# A minibinder against a 2'-5' RNA ligase family protein

The surface this binder covers is a patch of strands and loops, rich in arginine and lysine and dotted with aromatic rings. It belongs to a 2'-5' RNA ligase family protein from a Bacillota bacterium.

Target: MAEFFLGITLPDDINKEVEAWRRRFKAPKTPPHITLIPPFRWDLDERKLRKVLQETAIRHQVFELSCRGIGHFGRSVIFIDIEENQALFGLQRDLSGVLEHFGIKPERRRYHPHLTLATRLRGDKYDLYLEQLMGYNPKYSFDCRSVAVFTLVTANNLKQWQQVYALPLKE

Starting binder, 72 residues: MKDYRDLTREELLRFLEDPQYAYDEGYEDLYYDVDHLFWAFFMKDYNVYVYINPRSGVITFRNDDFEVEYKF

Predicted starting complex, target first:
Amino acid sequence: MAEFFLGITLPDDINKEVEAWRRRFKAPKTPPHITLIPPFRWDLDERKLRKVLQETAIRHQVFELSCRGIGHFGRSVIFIDIEENQALFGLQRDLSGVLEHFGIKPERRRYHPHLTLATRLRGDKYDLYLEQLMGYNPKYSFDCRSVAVFTLVTANNLKQWQQVYALPLKE
Amino acid sequence: MKDYRDLTREELLRFLEDPQYAYDEGYEDLYYDVDHLFWAFFMKDYNVYVYINPRSGVITFRNDDFEVEYKF
């Protein structure tokens, strides 16, 4: 039984800038991404998963995605906010819907896309990192051309998410 | 919304089975932390962060003043 999550990765130039902030904030080993579907278990043939997700993804046109401004969850998570986008929400909804057919529960609340900079903060680090972000007003636009599929792998007794393939959208 | 100290064993196990139960209880800001491998949410009325690791069966409650774990 394997675990997967679905996300959107960033173009190289944006990825490097975001990763520089994430490193400054002692942030995570997983590459910068915007989550579409949070982790789920898959106990069927993995080729079935790939097929089902590809059939869904190819029905969606490539679309422009815009990241803008700094947001937070409480005082524990700092992220770059994602502008609301009908194409993005439609893709997320359809991916969630096809996975629900296989018993994977959709999120019960409204999808809130975000690009994480720092997590699991305490108040002193939260205040410090917001101060360091003062004057930073991120504004990125790029095409989402695929859905990235990540799986949880164990290497040297460490668990890490690794991208295993990408599912192209319709050009 | 309950204080974390008033949660029953059944309620704690429900979070492990379905972290989205947090929305049913009115808690906010549920998300998954891919690097720490847990679901997280915030108990605003008590200023308590909750971390749920379904793989290890550990639920952590913490803020700047304390940290407590429950293991199943």

All structures and effects on binding here are computed, not measured. Each round mutates the best design so far and is compared with it.

## The central loop and its neighbors

We begin with Asp18Tyr + Asp35Val + Asp64Trp. On the target, Asp18 forms a salt bridge with Lys105, Asp35 lies against Pro28 and hydrogen bonds to Thr30, and Asp64 bonds to the Gly123 backbone. Predicted binding is greatly reduced, and the variant cannot be placed reliably. Losing acids that face a basic surface may be the cause.

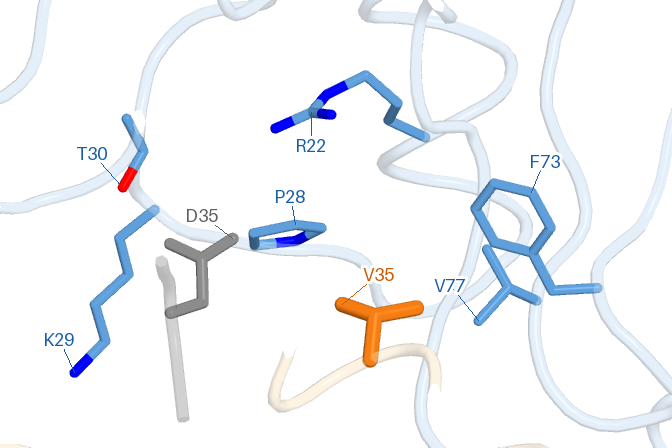
Asp35Val laid onto the earlier pose near target Pro28 and Thr30, with the old side chain gray, the new one orange and target residues blue. Here and below, any dashes link polar atoms that lie close in one sampled model; the discussion ignores those that don't recur across predictions.

Round two tests Asp35Trp alone, at the same contact with target Pro28 and Thr30. The variant is predicted to bind far more weakly, again without a dependable pose. This loop position probably needs a small hydrogen bond acceptor, which neither tryptophan nor valine supplies.

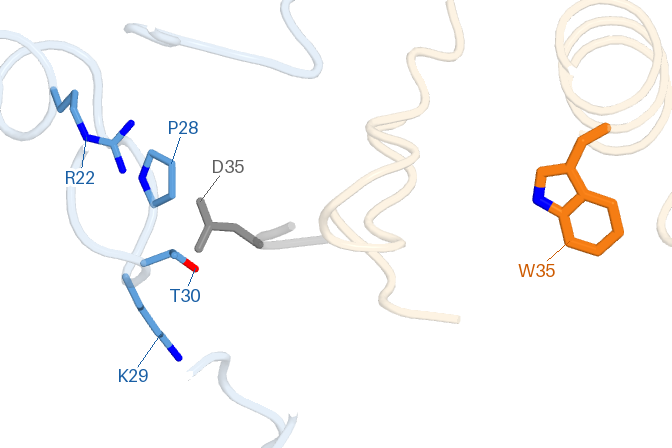
Asp35Trp laid onto the earlier pose, beside target Pro28, Lys29 and Thr30.

Next comes Tyr27Glu + Val34Asp + Phe38Glu. Tyr27 has no lasting contact, Val34 touches target Phe5, Thr30 and Trp161, and Phe38, on the second strand, rests on target Arg120. Predicted binding is improved, and we keep all three. Asp34 hydrogen bonds to target Thr30 and Glu38 forms a salt bridge with Arg120, while Glu27 stays free. Better charge matching is a plausible reason, though we cannot divide the credit.

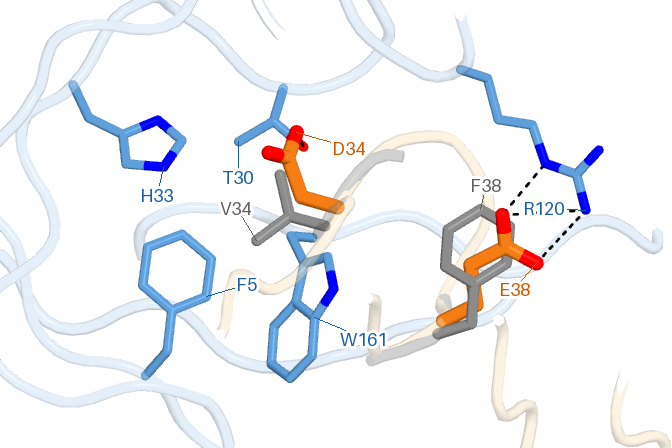
Val34Asp and Phe38Glu with target Phe5, Thr30, Arg120 and Trp161.

## The strands and their partners

Arg62Gln changes a fourth-strand residue that bonds to the backbone of target Arg120 and leans on Arg122, close to both positive charges. Predicted binding is essentially unchanged, so the arginine stays. Glutamine keeps only the packing on Arg122; relief from repulsion may offset the lost bond.

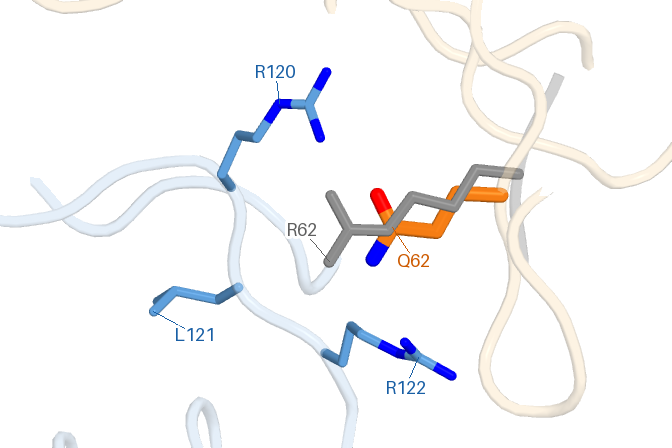
Arg62Gln beside target Arg120 and Arg122.

Round five is Tyr51Pro + Arg55Gln. Tyr51, in the third strand, bonds to target Ser76 and touches Arg120; Arg55, in a loop, pairs with target Glu3 and lies against Leu152 and Lys159. Predicted binding falls sharply, and no convincing pose emerges. Proline lacks the backbone NH that strands use to pair, making it a suspect, but glutamine may contribute.

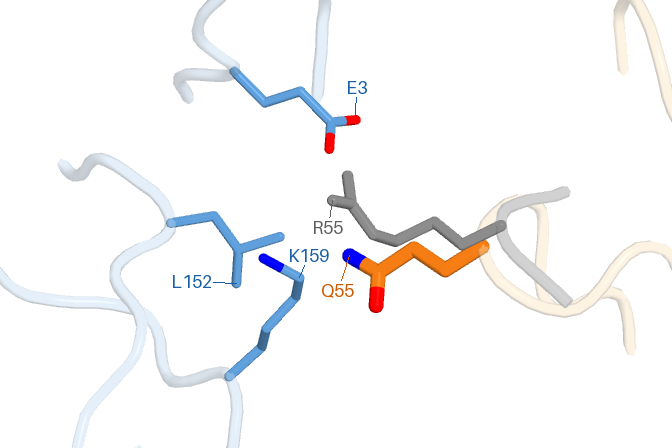
Arg55Gln laid onto the earlier pose, near target Glu3, Leu152 and Lys159.

Thr60Ser removes a methyl group from a fourth-strand residue that only grazes target Arg120. The variant is predicted to bind more weakly. Serine grazes the same residue, so the contacts offer no explanation; perhaps branched threonine supports the strand better.

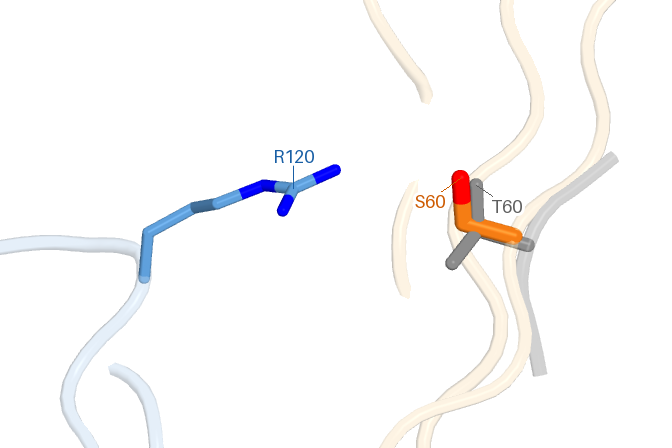
Thr60Ser near target Arg120.

Now take Glu28Tyr + Glu38Tyr + Tyr49Glu. Glu28 brushes target Phe73, Gly74 and Arg109, Glu38 pairs with target Arg120, and Tyr49 contacts target Arg75 and Ser76. Predicted binding is reduced, and the binder shifts. Tyr28 settles on Phe73 and Gly74, and Glu49 bonds to Ser76, but Tyr38 hardly reaches Arg120. The missing salt bridge may outweigh the gains.

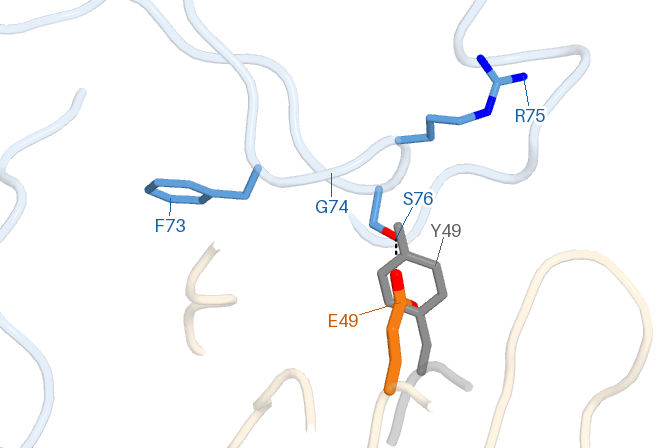
Tyr49Glu beside target Arg75 and Ser76.

## The loop around target Arg109

Glu28Thr + Leu30Phe alters two loop residues: Glu28, with those same light contacts, and Leu30, which rests on target Arg109. Here predicted binding is improved, and both mutations carry forward. Thr28 makes no stable contact, Phe30 packs against Arg109, and binder Phe15 and Pro19 now engage that target loop too. An aromatic face suits arginine's flat, charged tip, which may explain part of the gain.

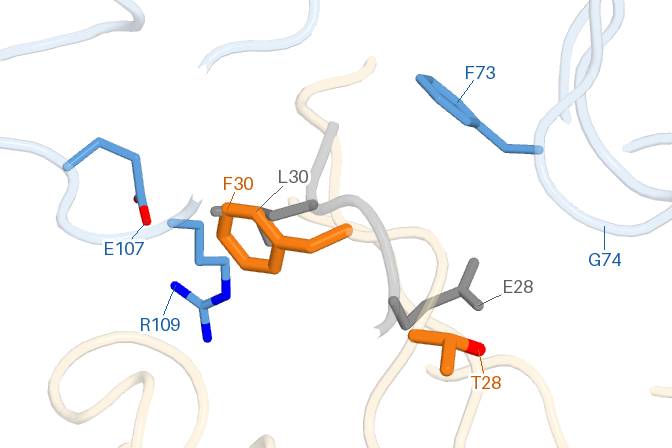
Leu30Phe and Glu28Thr with target Phe73, Gly74 and Arg109.

Round nine combines Leu16His + Pro19Ala + Asp33Glu. Leu16, in the helix, skims target Arg109, Pro19 lies on target Arg108 and Arg109, and Asp33, in the first strand, bonds to target Thr119. The variant is predicted to bind much more weakly, and its placement is uncertain. Glutamate may be too long for the Thr119 bond, or the loop may loosen without proline.

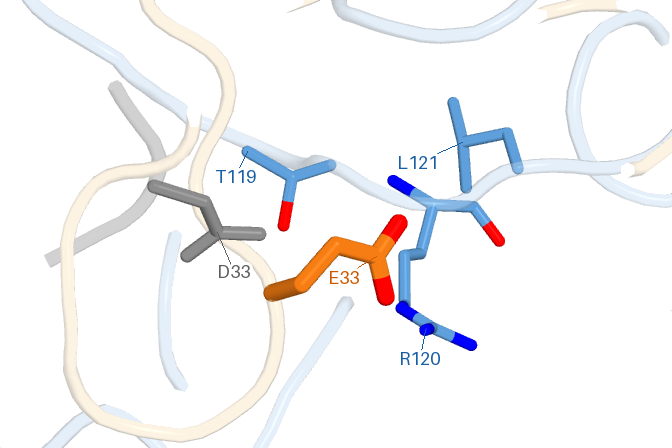
Asp33Glu laid onto the earlier pose, near target Thr119 and Arg120.

Leu16Trp + Pro19Glu revisits the helix residue and proline beside target Arg109. Predicted binding is greatly reduced. Trp16 finds no steady partner, and Glu19 only brushes target Arg108 and Arg109 despite its opposite charge. Proline's shape may matter more here than added charge.

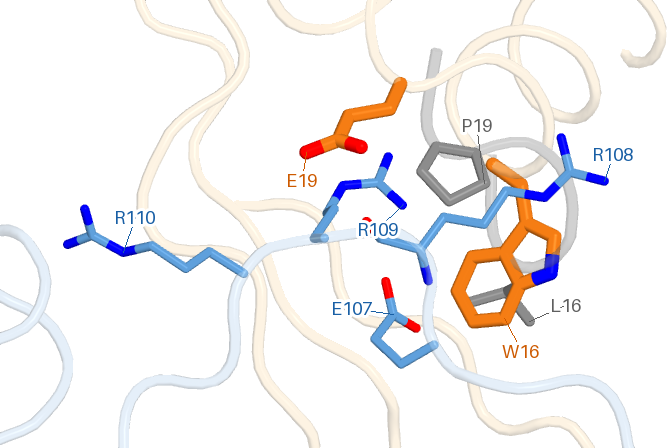
Pro19Glu and Leu16Trp near target Arg108 and Arg109.

Then comes Pro19Phe + Asp34Tyr + Glu67Arg. Pro19 sits on those same arginines, Asp34 bonds to target Thr30, and Glu67, on the fifth strand, bridges target Arg120 and Arg122. Predicted binding drops steeply, and the pose moves. Tyr34 nestles among target Phe5, His33, Pro39 and Trp161, but Phe19 and Arg67 lose contact. Reversing a charge that faces arginines is a likely contributor.

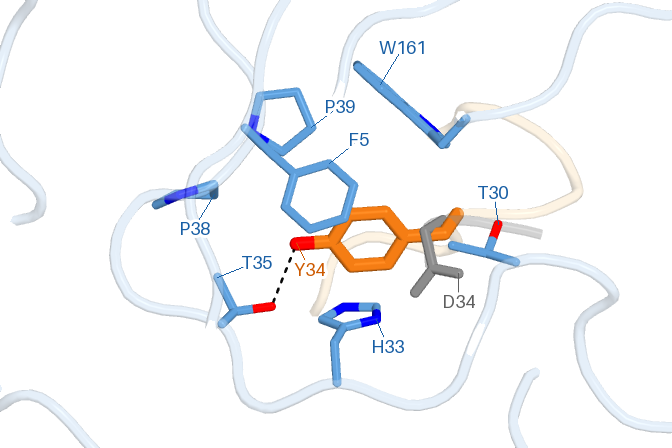
Asp34Tyr among target Phe5, Thr30, His33, Pro39 and Trp161.

## Across the sheet to target Lys159

Tyr51Trp + Arg62Trp changes the tyrosine bonded to target Ser76 and the arginine bonded to the target Arg120 backbone. Predicted binding is about unchanged, and neither is kept. Both bonds disappear, while Trp51 lies on Arg120 and Trp62 on Ser76 and target Arg122. Packing seems able to stand in for them.

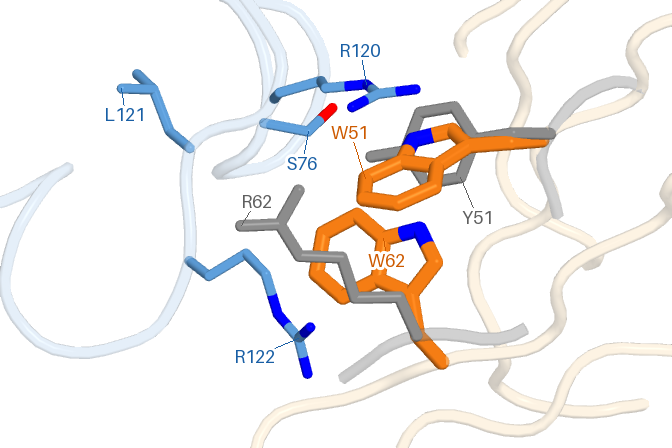
Arg62Trp and Tyr51Trp with target Ser76, Arg120 and Arg122.

In Ala22Tyr + Leu37Arg, the alanine is barely within reach of target Arg109, and the leucine, on the second strand, lies against target Leu152, Lys159 and Trp161. This variant is predicted to bind far more weakly. Tyr22 merely grazes target Arg108, while Arg37 loses Trp161 and brings positive charge close to Lys159, probably a poor trade.

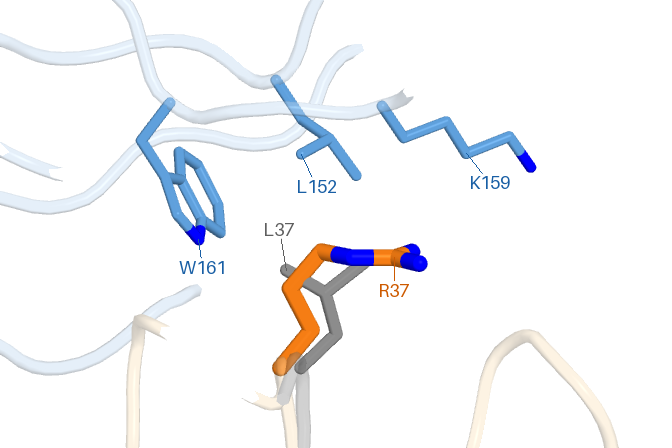
Leu37Arg beside target Leu152, Lys159 and Trp161.

Arg55Tyr replaces the arginine that pairs with target Glu3 and also sits against Leu152 and Lys159. Predicted binding is improved, and we keep it. Tyr55 hydrogen bonds to Glu3 and packs on all three. The ring likely preserves the useful contacts without repelling Lys159, although contacts around binder Gln20 also rearrange.

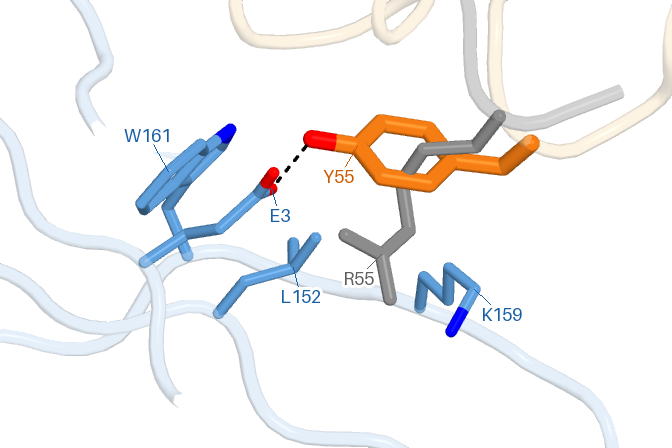
Arg55Tyr with target Glu3, Leu152 and Lys159.

## Positions facing the target's arginines

Consider Glu27Gln + Asp34Leu + Glu38Leu. Glu27 by now forms salt bridges with target Arg108 and Arg109, Asp34 bonds to target Thr30, and Glu38 pairs with target Arg120. Predicted binding is greatly reduced. Gln27 disengages, Leu38 only rests on Arg120, and Leu34 packs widely, from target Phe5 to Trp161. That packing apparently cannot repay the lost charges.

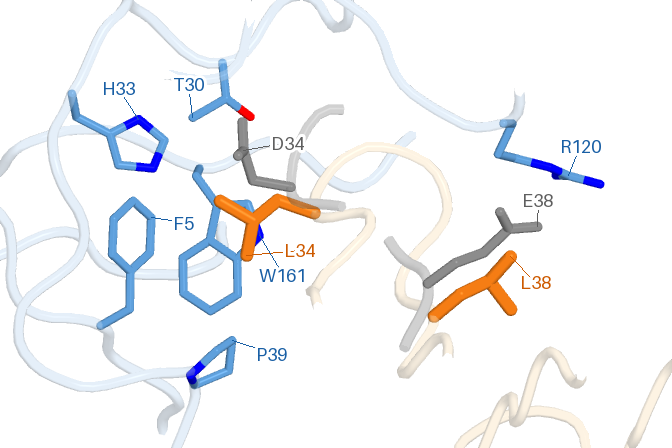
Asp34Leu and Glu38Leu with target Phe5, Thr30, Arg120 and Trp161.

Glu38Arg + Glu67Val changes two partners of target Arg120, with Glu67 also reaching Arg122. The variant is predicted to bind much more weakly. Val67 makes no lasting contact, and Arg38 sits beside Arg120, presumably turning attraction into repulsion.

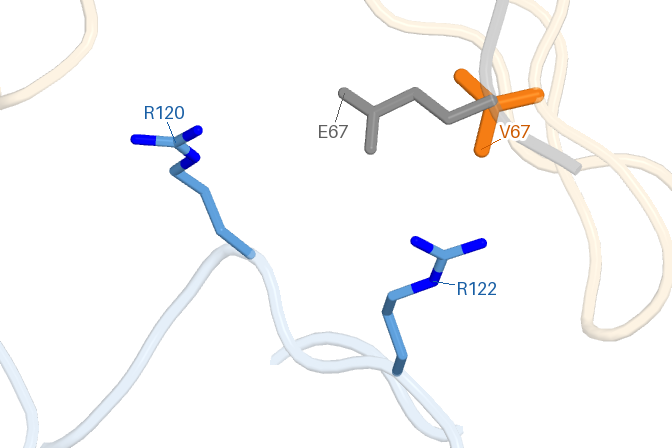
Glu67Val near target Arg120 and Arg122.

## The whole interface

The best design overall carries Tyr27Glu + Glu28Thr + Leu30Phe + Val34Asp + Phe38Glu + Arg55Tyr. It is predicted to bind far more tightly than the start, with a confidently modelled interface.

Final binder: MKDYRDLTREELLRFLEDPQYAYDEGETDFYYDDDHLEWAFFMKDYNVYVYINPYSGVITFRNDDFEVEYKF

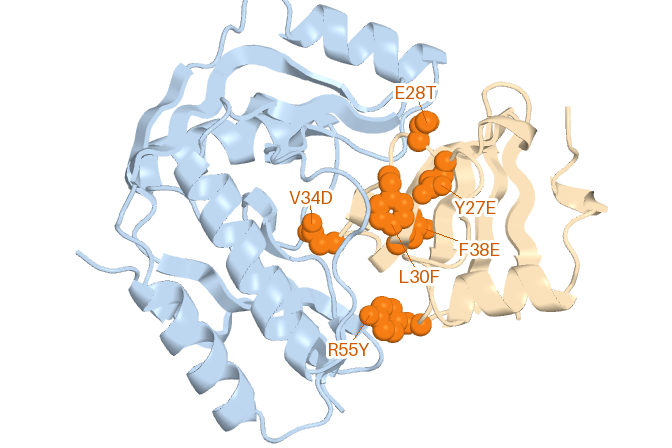
The final complex, with the target pale blue, the binder pale orange and side chains that differ from the start as orange spheres.

The predictions favor acids facing the target's basic residues: binder Glu38 and Glu67 at Arg120 and Arg122, and Glu27 at Arg108 and Arg109. They also favor short aspartates at binder positions 33 to 35, bonding to target Thr119 and Thr30. Aromatic rings suit position 30, against target Arg109, and position 55, between target Glu3 and Lys159, while binder Tyr31 and Tyr32 cover target Phe73 and Trp161. Binder Pro19, Leu37 and Thr60 look worth keeping, whereas position 62 is tolerant.

The predictions argue against bulk at position 35, proline in the third strand, new positive charge near target Arg120 or Lys159, and giving up acids for hydrophobic packing. Most of these lessons come from combined mutations; only positions 35, 55, 60 and 62 were tested alone.